Designing an antibody Fv against grapevine alanine–tRNA ligase

Our target is alanine–tRNA ligase from Vitis vinifera, possibly a single domain of it: MDWSPTKLLYYDHMFLLQSSATLLSFFKGDDGRRALILDSTIFHPQGGGQPSDTGFIAISESDIKFIVQDVRSKDGVVFHYGFIENSNEELESKLEKGKEVSLHVDESRRKLNSRYRMASI

The starting Fv, numbered sequentially along each chain, is: VH: QVQLVQSGSELKKPGASVKVSCKASGYTLTLNPMNWVRQAPGQGLEWMGWINTYTGKPTYAQGFTGRFVFSLDTSVSTAYLQISSLKAEDTAVYYCARLQVRITTPGRSYISLDVWGQGTTVTVSS VL: DIQMTQSPSTLSASVGDRVTITCRASQSIYDELAWYQQKPGKAPKLLIYKADTLQSGVPSRFSGSGSGTEFTLTISSLQPDDFATYYCQQLYSLPLTFGQGTKLEIK

Structure prediction before any mutation:
């Protein structure tokens, strides 16, 4: 599967906890976790000894909420791992490429990560 | 087309309350933070703060942490500014404005207030 | 808080003039600056974001430059429609402060 590099909004604006993006892919990984790939993200991936951001991704004009538990970057692509709240097959079928989504980052976790980043500078 | 339409002008007496509405159309309200900006007569623009339009969590600039309340009704795609215990110095035009994230080149993104409501004049006089 | 100082406060110019308005930040904001135009009785209109990037639909006679603490808005050949008040805004850190404005008047 060939993925375009995800744009990394989290480096530009640490105070930004809400944004939007376009869903590029939804899939089940080999370990059974569900994953989303977006065209851009404000979620900070795990790296440099720092844990990833957590939060959720809401699918526009639906009740679907994807709980983000772990975020990883590989070859410029950011993977948002987690699960759909109250998931079923019907809800998973609505996660189509091109859907508009809103991104919501956990503030307390972001503040801790920001302290480590600022201390490293 | 993306549009923010605000409620009409208000004439109030000191001590009263006012609630200004800002209705979004042409986009989904919950995708972008909503800003409030004040402009007193003959004065410049003053950022009051914003509200997370999905969670309803407001962030206020220091001078706006008391009598000013941001809120939402997402069922009608509307953000609100409420001002209580009105004072003469609250006389101003109040704007809502959408925070937009733009991708200008691969790997670069920027924010701005790209869409503004027409403004709501609040006049407080005895 | 980051203070944004515009100069001049008022500028008189004639149609056809090249006009430059300056905005100075109290600390580096990198390129996180926007410019707005406001006509009397109207809402502000976004002209430029990222210090130098023209918003869609804005005439090419408008341009922006600068980084760090000093920024300029330039109108290459002033038109009658350009007489307005101009504001800069920093978008680097909360609160998202505006400059005090520059009023551009006809000479």

The structures here are models rather than measurements, so every effect on binding is a prediction.

We begin with heavy-chain I103V and G107N, both in CDR-H3. Ile103 rests against the target's Ser40, while Gly107 has no lasting contact. The mutant is computed to be unfavorable, so the starting design remains the current lead. Val103 lies against target Lys7 instead, and Asn107 only brushes Leu8 and Asp12, perhaps a poor exchange for the Ser40 contact.

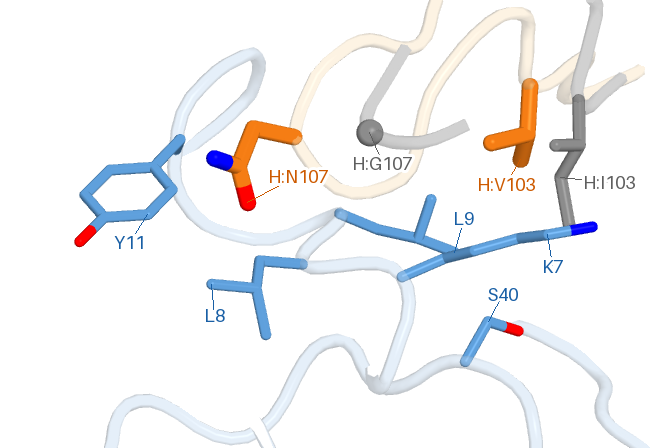
Heavy-chain I103V and G107N near target Lys7, Leu8 and Ser40, with old side chains gray, new ones orange and target residues blue. Each close-up shows one of several predicted models, with close polar atoms joined by dashes; only those that persist from model to model count as bonds in the text.

Next come heavy-chain L99R and light-chain Y92F, at residues that graze the target's Leu16 and Phe15, respectively. Against the current lead, this pair is computed to be unfavorable. Arg99 hydrogen-bonds to the target's Gln18 backbone and Phe92 meets Asp12, but the binder shifts, and heavy-chain Ile111 and light-chain Glu32 lose hold of target His13. That rearrangement may outweigh the gains.

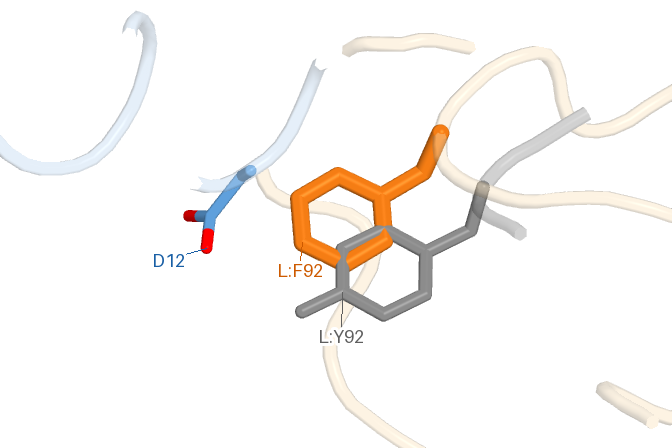
Light-chain Y92F beside target Asp12.

Now take heavy-chain L31D and Y54V. Leu31 in CDR-H1 sits against the target's Ser20, Glu100 and Ser102, and Tyr54 in CDR-H2 covers Phe56, Ala58 and His104. The computed effect is strongly unfavorable, with no reliable binding geometry. Aspartate probably brings an unwelcome negative charge toward Glu100, and valine may be too short to replace the ring.

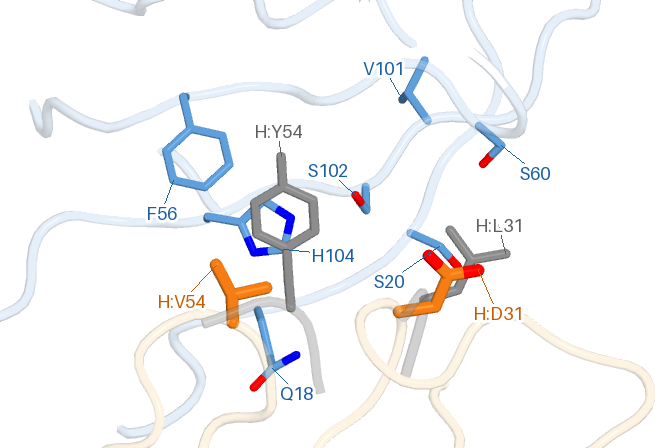
Heavy-chain L31D and Y54V among target Ser20, Phe56, Ser102 and His104.

Heavy-chain W50M and T53L both fall in CDR-H2, where Trp50 contacts the target's Phe15 and Thr53 hydrogen-bonds to Gln18 through backbone and side chain. This mutant is computed to be highly unfavorable, and its placement is uncertain. Losing either the aromatic surface or the hydroxyl could be responsible.

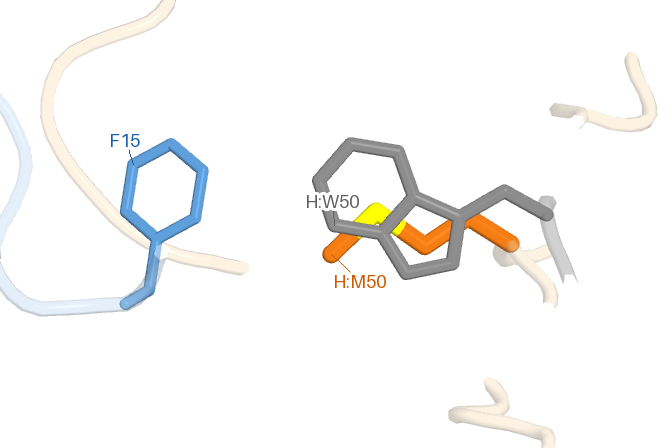
Heavy-chain W50M beside target Phe15.

With heavy-chain L99I and G107D, we change the leucine that brushes target Leu16 and the glycine that has no regular partner. The result is computed to be unfavorable. Neither new residue engages the target steadily, so the contacts offer little explanation.

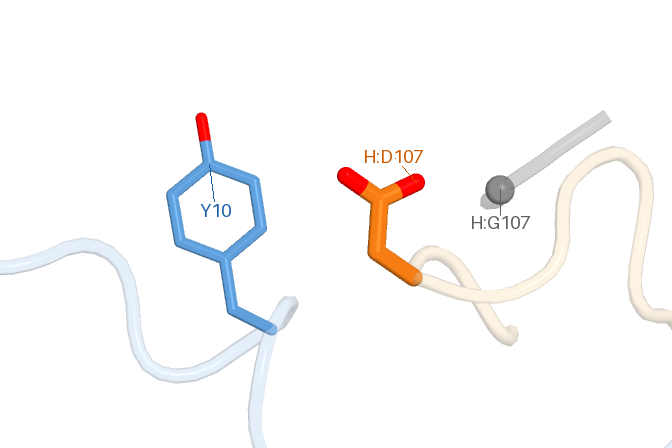
Heavy-chain G107D near target Tyr10, with the old binder overlaid on the new pose.

The next mutant combines heavy-chain Q100W, T104L and R108K with light-chain Y92P. Gln100 and Thr104 have no steady partners, Arg108 skims the target's Lys7, and Tyr92 skims Phe15. Together they are computed to be favorable, and this becomes the current lead. Trp100 grazes target Ser20, Leu104 meets Ser40, Pro92 lies against His13, and Lys108 stays free. The binder also resettles. Heavy-chain Ile111 leaves Phe15, but heavy-chain Asn32 now hydrogen-bonds to Ser20, and the Ile103 backbone to Ser40 and Thr41. This polar network plausibly explains the gain, though we cannot credit any one substitution.

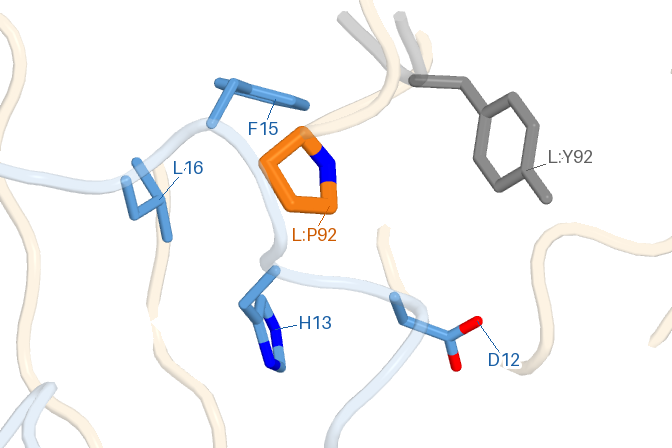
Light-chain Y92P with target Asp12, His13, Phe15 and Leu16.

On that background we try heavy-chain R102E, S109R and I111L with light-chain L94S. Arg102 hydrogen-bonds to the target's Ser20 and leans on Ser40, Ser109 grazes His13, Ile111 packs against it, and Leu94 contacts Phe15. The combination is computed to be very unfavorable, yielding no dependable pose. Glutamate cannot donate arginine's hydrogen bonds, and serine offers Phe15 little nonpolar surface, so both are suspects.

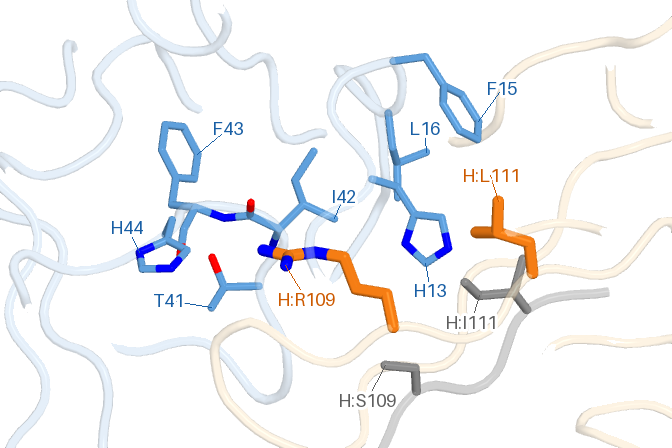
Heavy-chain S109R and I111L near target His13, Phe15 and Leu16.

Consider heavy-chain I103P and P106L. Ile103 makes its backbone bonds to the target's Ser40 and Thr41 and touches Ile42, while Pro106 rests on Leu9 and Tyr10. Here the computed change is sharply unfavorable. Pro103 merely packs against Ser40, and Leu106 has no stable contact. Heavy-chain Ile111 regains Phe15, but light-chain Pro92 loses His13. Proline lacks an amide hydrogen and restricts the backbone, which likely disrupts the pairing with the target's loop.

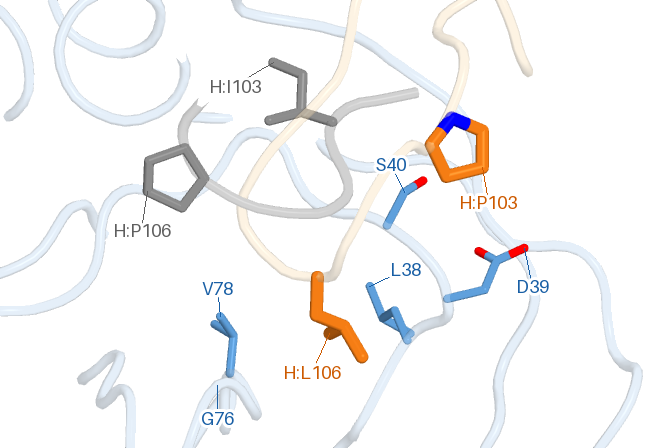
Heavy-chain I103P and P106L near target Asp39, Ser40 and Gly76, with the old binder overlaid on the new pose.

Heavy-chain R102A shortens the arginine bonded to target Ser20, and light-chain P92Y restores tyrosine where proline meets His13. This is computed to be unfavorable. Ala102 makes no steady contact, Tyr92 grazes Phe15 again, and heavy-chain Ile111 returns to Phe15. The hydrogen bonds from heavy-chain Asn32 and Ile103 disappear, suggesting that Arg102, Pro92 or both support the newer arrangement.

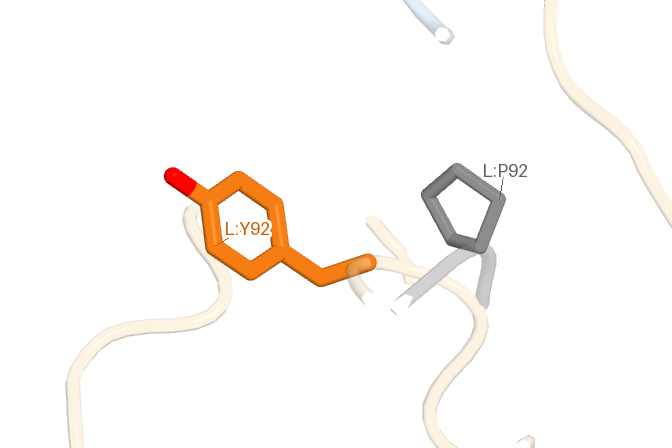
Light-chain P92Y, with the old binder overlaid on the new pose and no target residue close enough to draw.

We turn to light-chain E32P and T53N. Glu32 in CDR-L1 hydrogen-bonds to the target's His13 but sits near the similarly charged Asp12, while Thr53 in CDR-L2 has no regular contact. The pair is computed to be favorable, and both substitutions enter the current lead. Neither new residue holds on to the target. Relief of charge repulsion may be worth more than the lost hydrogen bond, although T53N could also contribute.

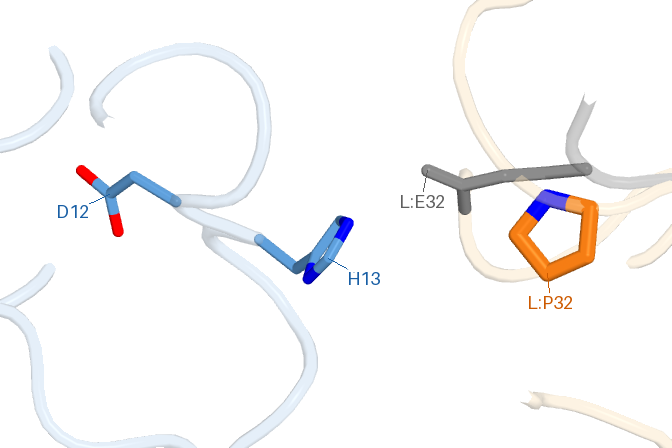
Light-chain E32P beside target Asp12 and His13.

Heavy-chain N52D and G107H alter an asparagine lying against target Gln18 and the unengaged glycine. Their effect is computed to be severely unfavorable, and the model cannot place the binder with confidence. A charge beside Gln18 may be costly to bury. Alternatively, the loop may need glycine's flexibility, since all the mutants replacing Gly107 fare worse, though always alongside another substitution.

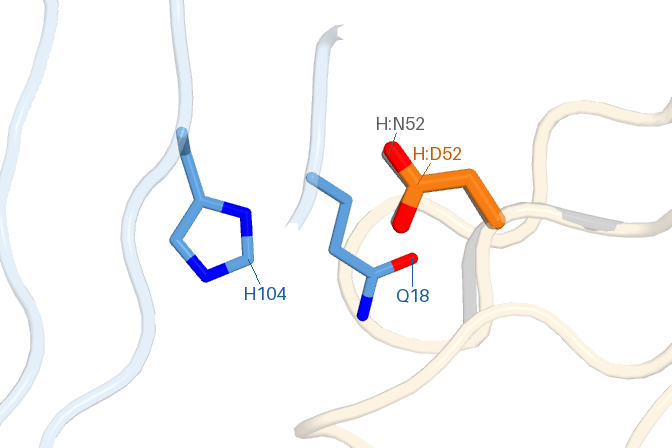
Heavy-chain N52D near target Gln18 and His104, with the mutant overlaid on the earlier design's pose.

Now we add bulk with heavy-chain T105Y, P106W and I111W, alongside light-chain Y30F. Thr105 brushes the target's Gly76, Ile111 brushes His13 and Leu16, and Pro106 and Tyr30 have no steady partners at this stage. The mutant is computed to be unfavorable. Tyr105 packs against Gly76 and Val78, and Trp111 against His13 and Leu16, while Trp106 and Phe30 stay free. Heavy-chain Val101, however, loses target Ser19, so the larger rings may displace the loop's base.

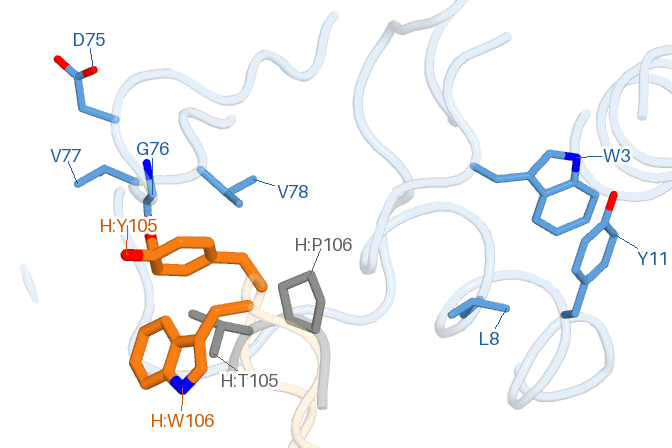
Heavy-chain T105Y and P106W near target Trp3, Gly76 and Val78.

In heavy-chain T28I and I111L, the original residues lightly touch the target, Thr28 at Ser60 and Ile111 at His13 and Leu16. Computation finds the exchange unfavorable. Ile28 lies against target Glu61, and Leu111 keeps only a glancing contact with Leu16. A hydroxyl may suit the polar Ser60 loop better than a hydrocarbon does.

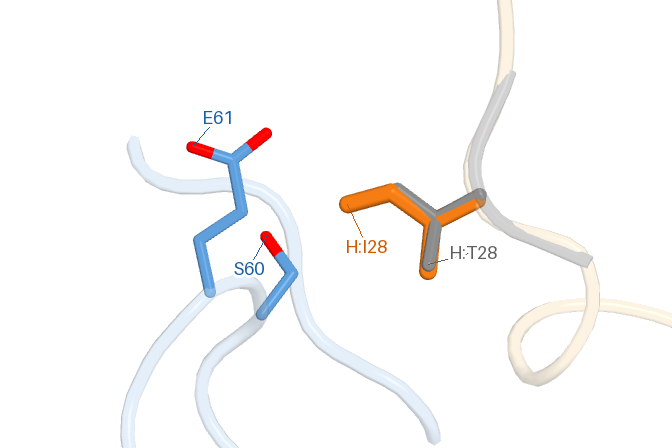
Heavy-chain T28I beside target Ser60 and Glu61.

Next are heavy-chain P33R, at a proline resting on the target's Gln18, and light-chain L94V, at the leucine on Phe15. The computed outcome is strongly unfavorable. Yet Arg33 hydrogen-bonds to the backbones of Phe15 and Gln18, heavy-chain Asn52 gains a bond to Gln18, and Val94 still reaches Phe15. Heavy-chain Val101 does lose target Leu16. The contacts hardly explain so large a drop, but burying arginine or giving up proline's rigidity might.

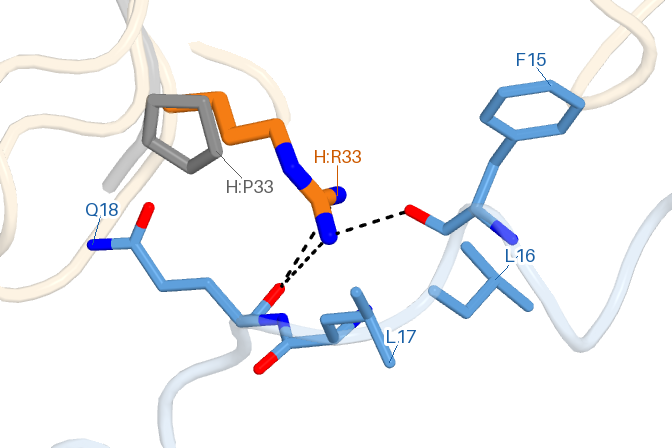
Heavy-chain P33R with target Phe15, Leu16 and Gln18.

Heavy-chain P106I and K108L put aliphatic side chains at CDR-H3 positions with no persistent target contact. This change is computed to be unfavorable. Both remain unengaged, although light-chain Asp31 now meets target Asp12. Exposed hydrophobic groups or those neighboring acids could be the cost.

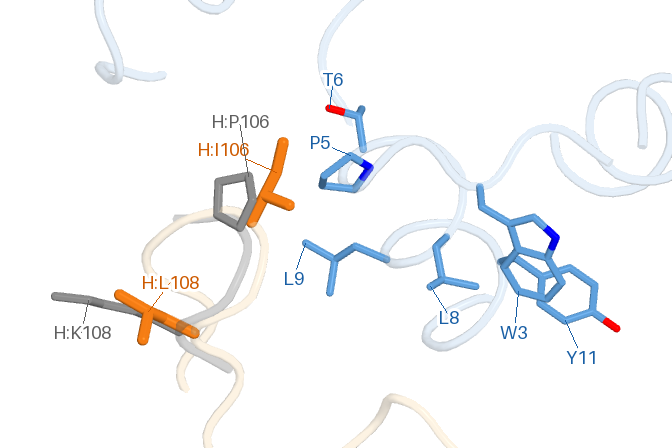
Heavy-chain P106I and K108L near target Trp3, Pro5, Leu8 and Leu9.

Then we have heavy-chain I51H and P106K. Ile51 just reaches the target's Gln18, and Pro106 is free. These are computed to be favorable, giving us a new current lead. His51 still only grazes Gln18 and Lys106 finds no steady partner, but heavy-chain Leu31 gains contact with target Val101. The benefit seems indirect, and the contacts do not reveal which substitution supplies it.

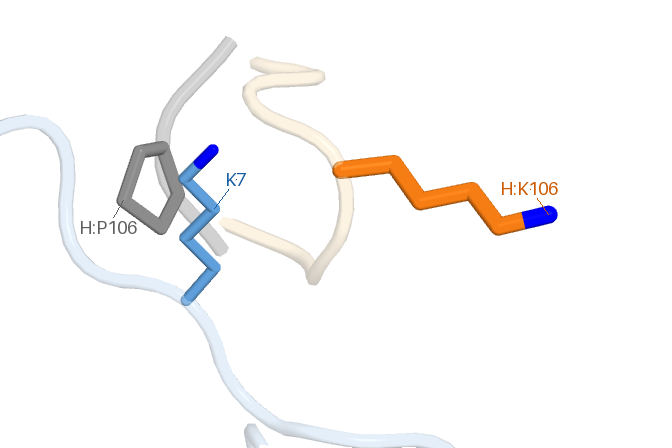
Heavy-chain P106K near target Lys7, with the old binder overlaid on the new pose.

Take heavy-chain Y54G, K57H and S109D with light-chain D31E. Tyr54 covers the target's Phe56, Ala58 and His104, Lys57 forms a salt bridge with Glu107, Ser109 is free, and Asp31 hydrogen-bonds to His13. The set is computed to be markedly unfavorable. Gly54 scarcely reaches Gln18 and His104, His57 only brushes Glu107, and Glu31 lets go. Light-chain Tyr30 also loses target Leu9, and light-chain Pro92 loses His13 and Leu16. Asp109 gains a salt bridge to target Lys7 and a hydrogen bond to Tyr11, apparently too little compensation.

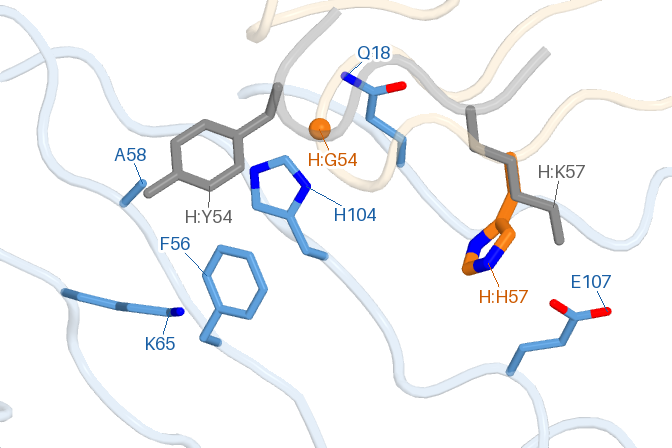
Heavy-chain Y54G and K57H with target Phe56, Ala58, His104 and Glu107.

The best design overall therefore carries heavy-chain I51H, Q100W, T104L, P106K and R108K, with light-chain E32P, T53N and Y92P. Its modeled interface is confident, and it is computed to be far more favorable than the start.

Its sequence is: VH: QVQLVQSGSELKKPGASVKVSCKASGYTLTLNPMNWVRQAPGQGLEWMGWHNTYTGKPTYAQGFTGRFVFSLDTSVSTAYLQISSLKAEDTAVYYCARLWVRILTKGKSYISLDVWGQGTTVTVSS VL: DIQMTQSPSTLSASVGDRVTITCRASQSIYDPLAWYQQKPGKAPKLLIYKADNLQSGVPSRFSGSGSGTEFTLTISSLQPDDFATYYCQQLPSLPLTFGQGTKLEIK

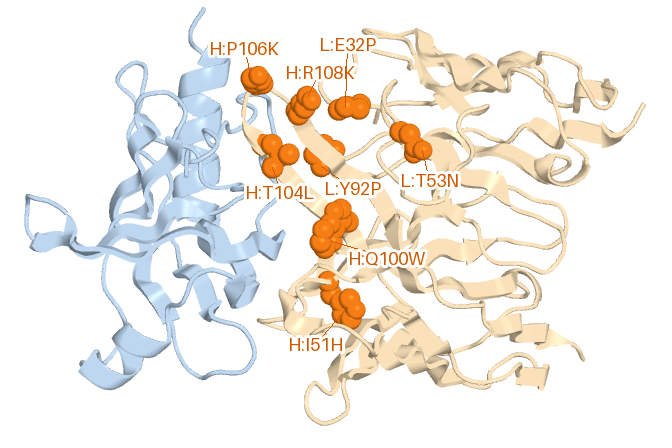
The final complex, with the target pale blue, the binder pale orange and side chains that differ from the start as orange spheres.

So what does this target want? Since substitutions always come in groups, our answer for any one position is an inference. In the heavy chain, the predictions favor Thr30, Pro33 and Thr53 around target Gln18, supplying hydrogen bonds and compact packing. They favor nonpolar Leu31 on the target's Glu100–Ser102 strand, aromatic Tyr54 over Phe56 and His104, positive Lys57 opposite Glu107, and a hydroxyl on Thr28 for Ser60. In CDR-H3, Val101 packs against target Leu16 and Ser19, Arg102 joins Asn32 at Ser20 and forms a salt bridge with Asp39, and Ile103 needs its backbone available to Ser40 and Thr41.

In the light chain, the predictions favor Tyr30 on target Leu9, short polar Asp31 and compact Pro92 at His13, an uncharged position 32 near Asp12, and hydrophobic Leu94 on Phe15. They argue against acids at heavy-chain 31, 52 and 102, shrinking Tyr54, proline at 103, replacing Gly107, and adding bulk or hydrogen bonds at the expense of contacts already in place.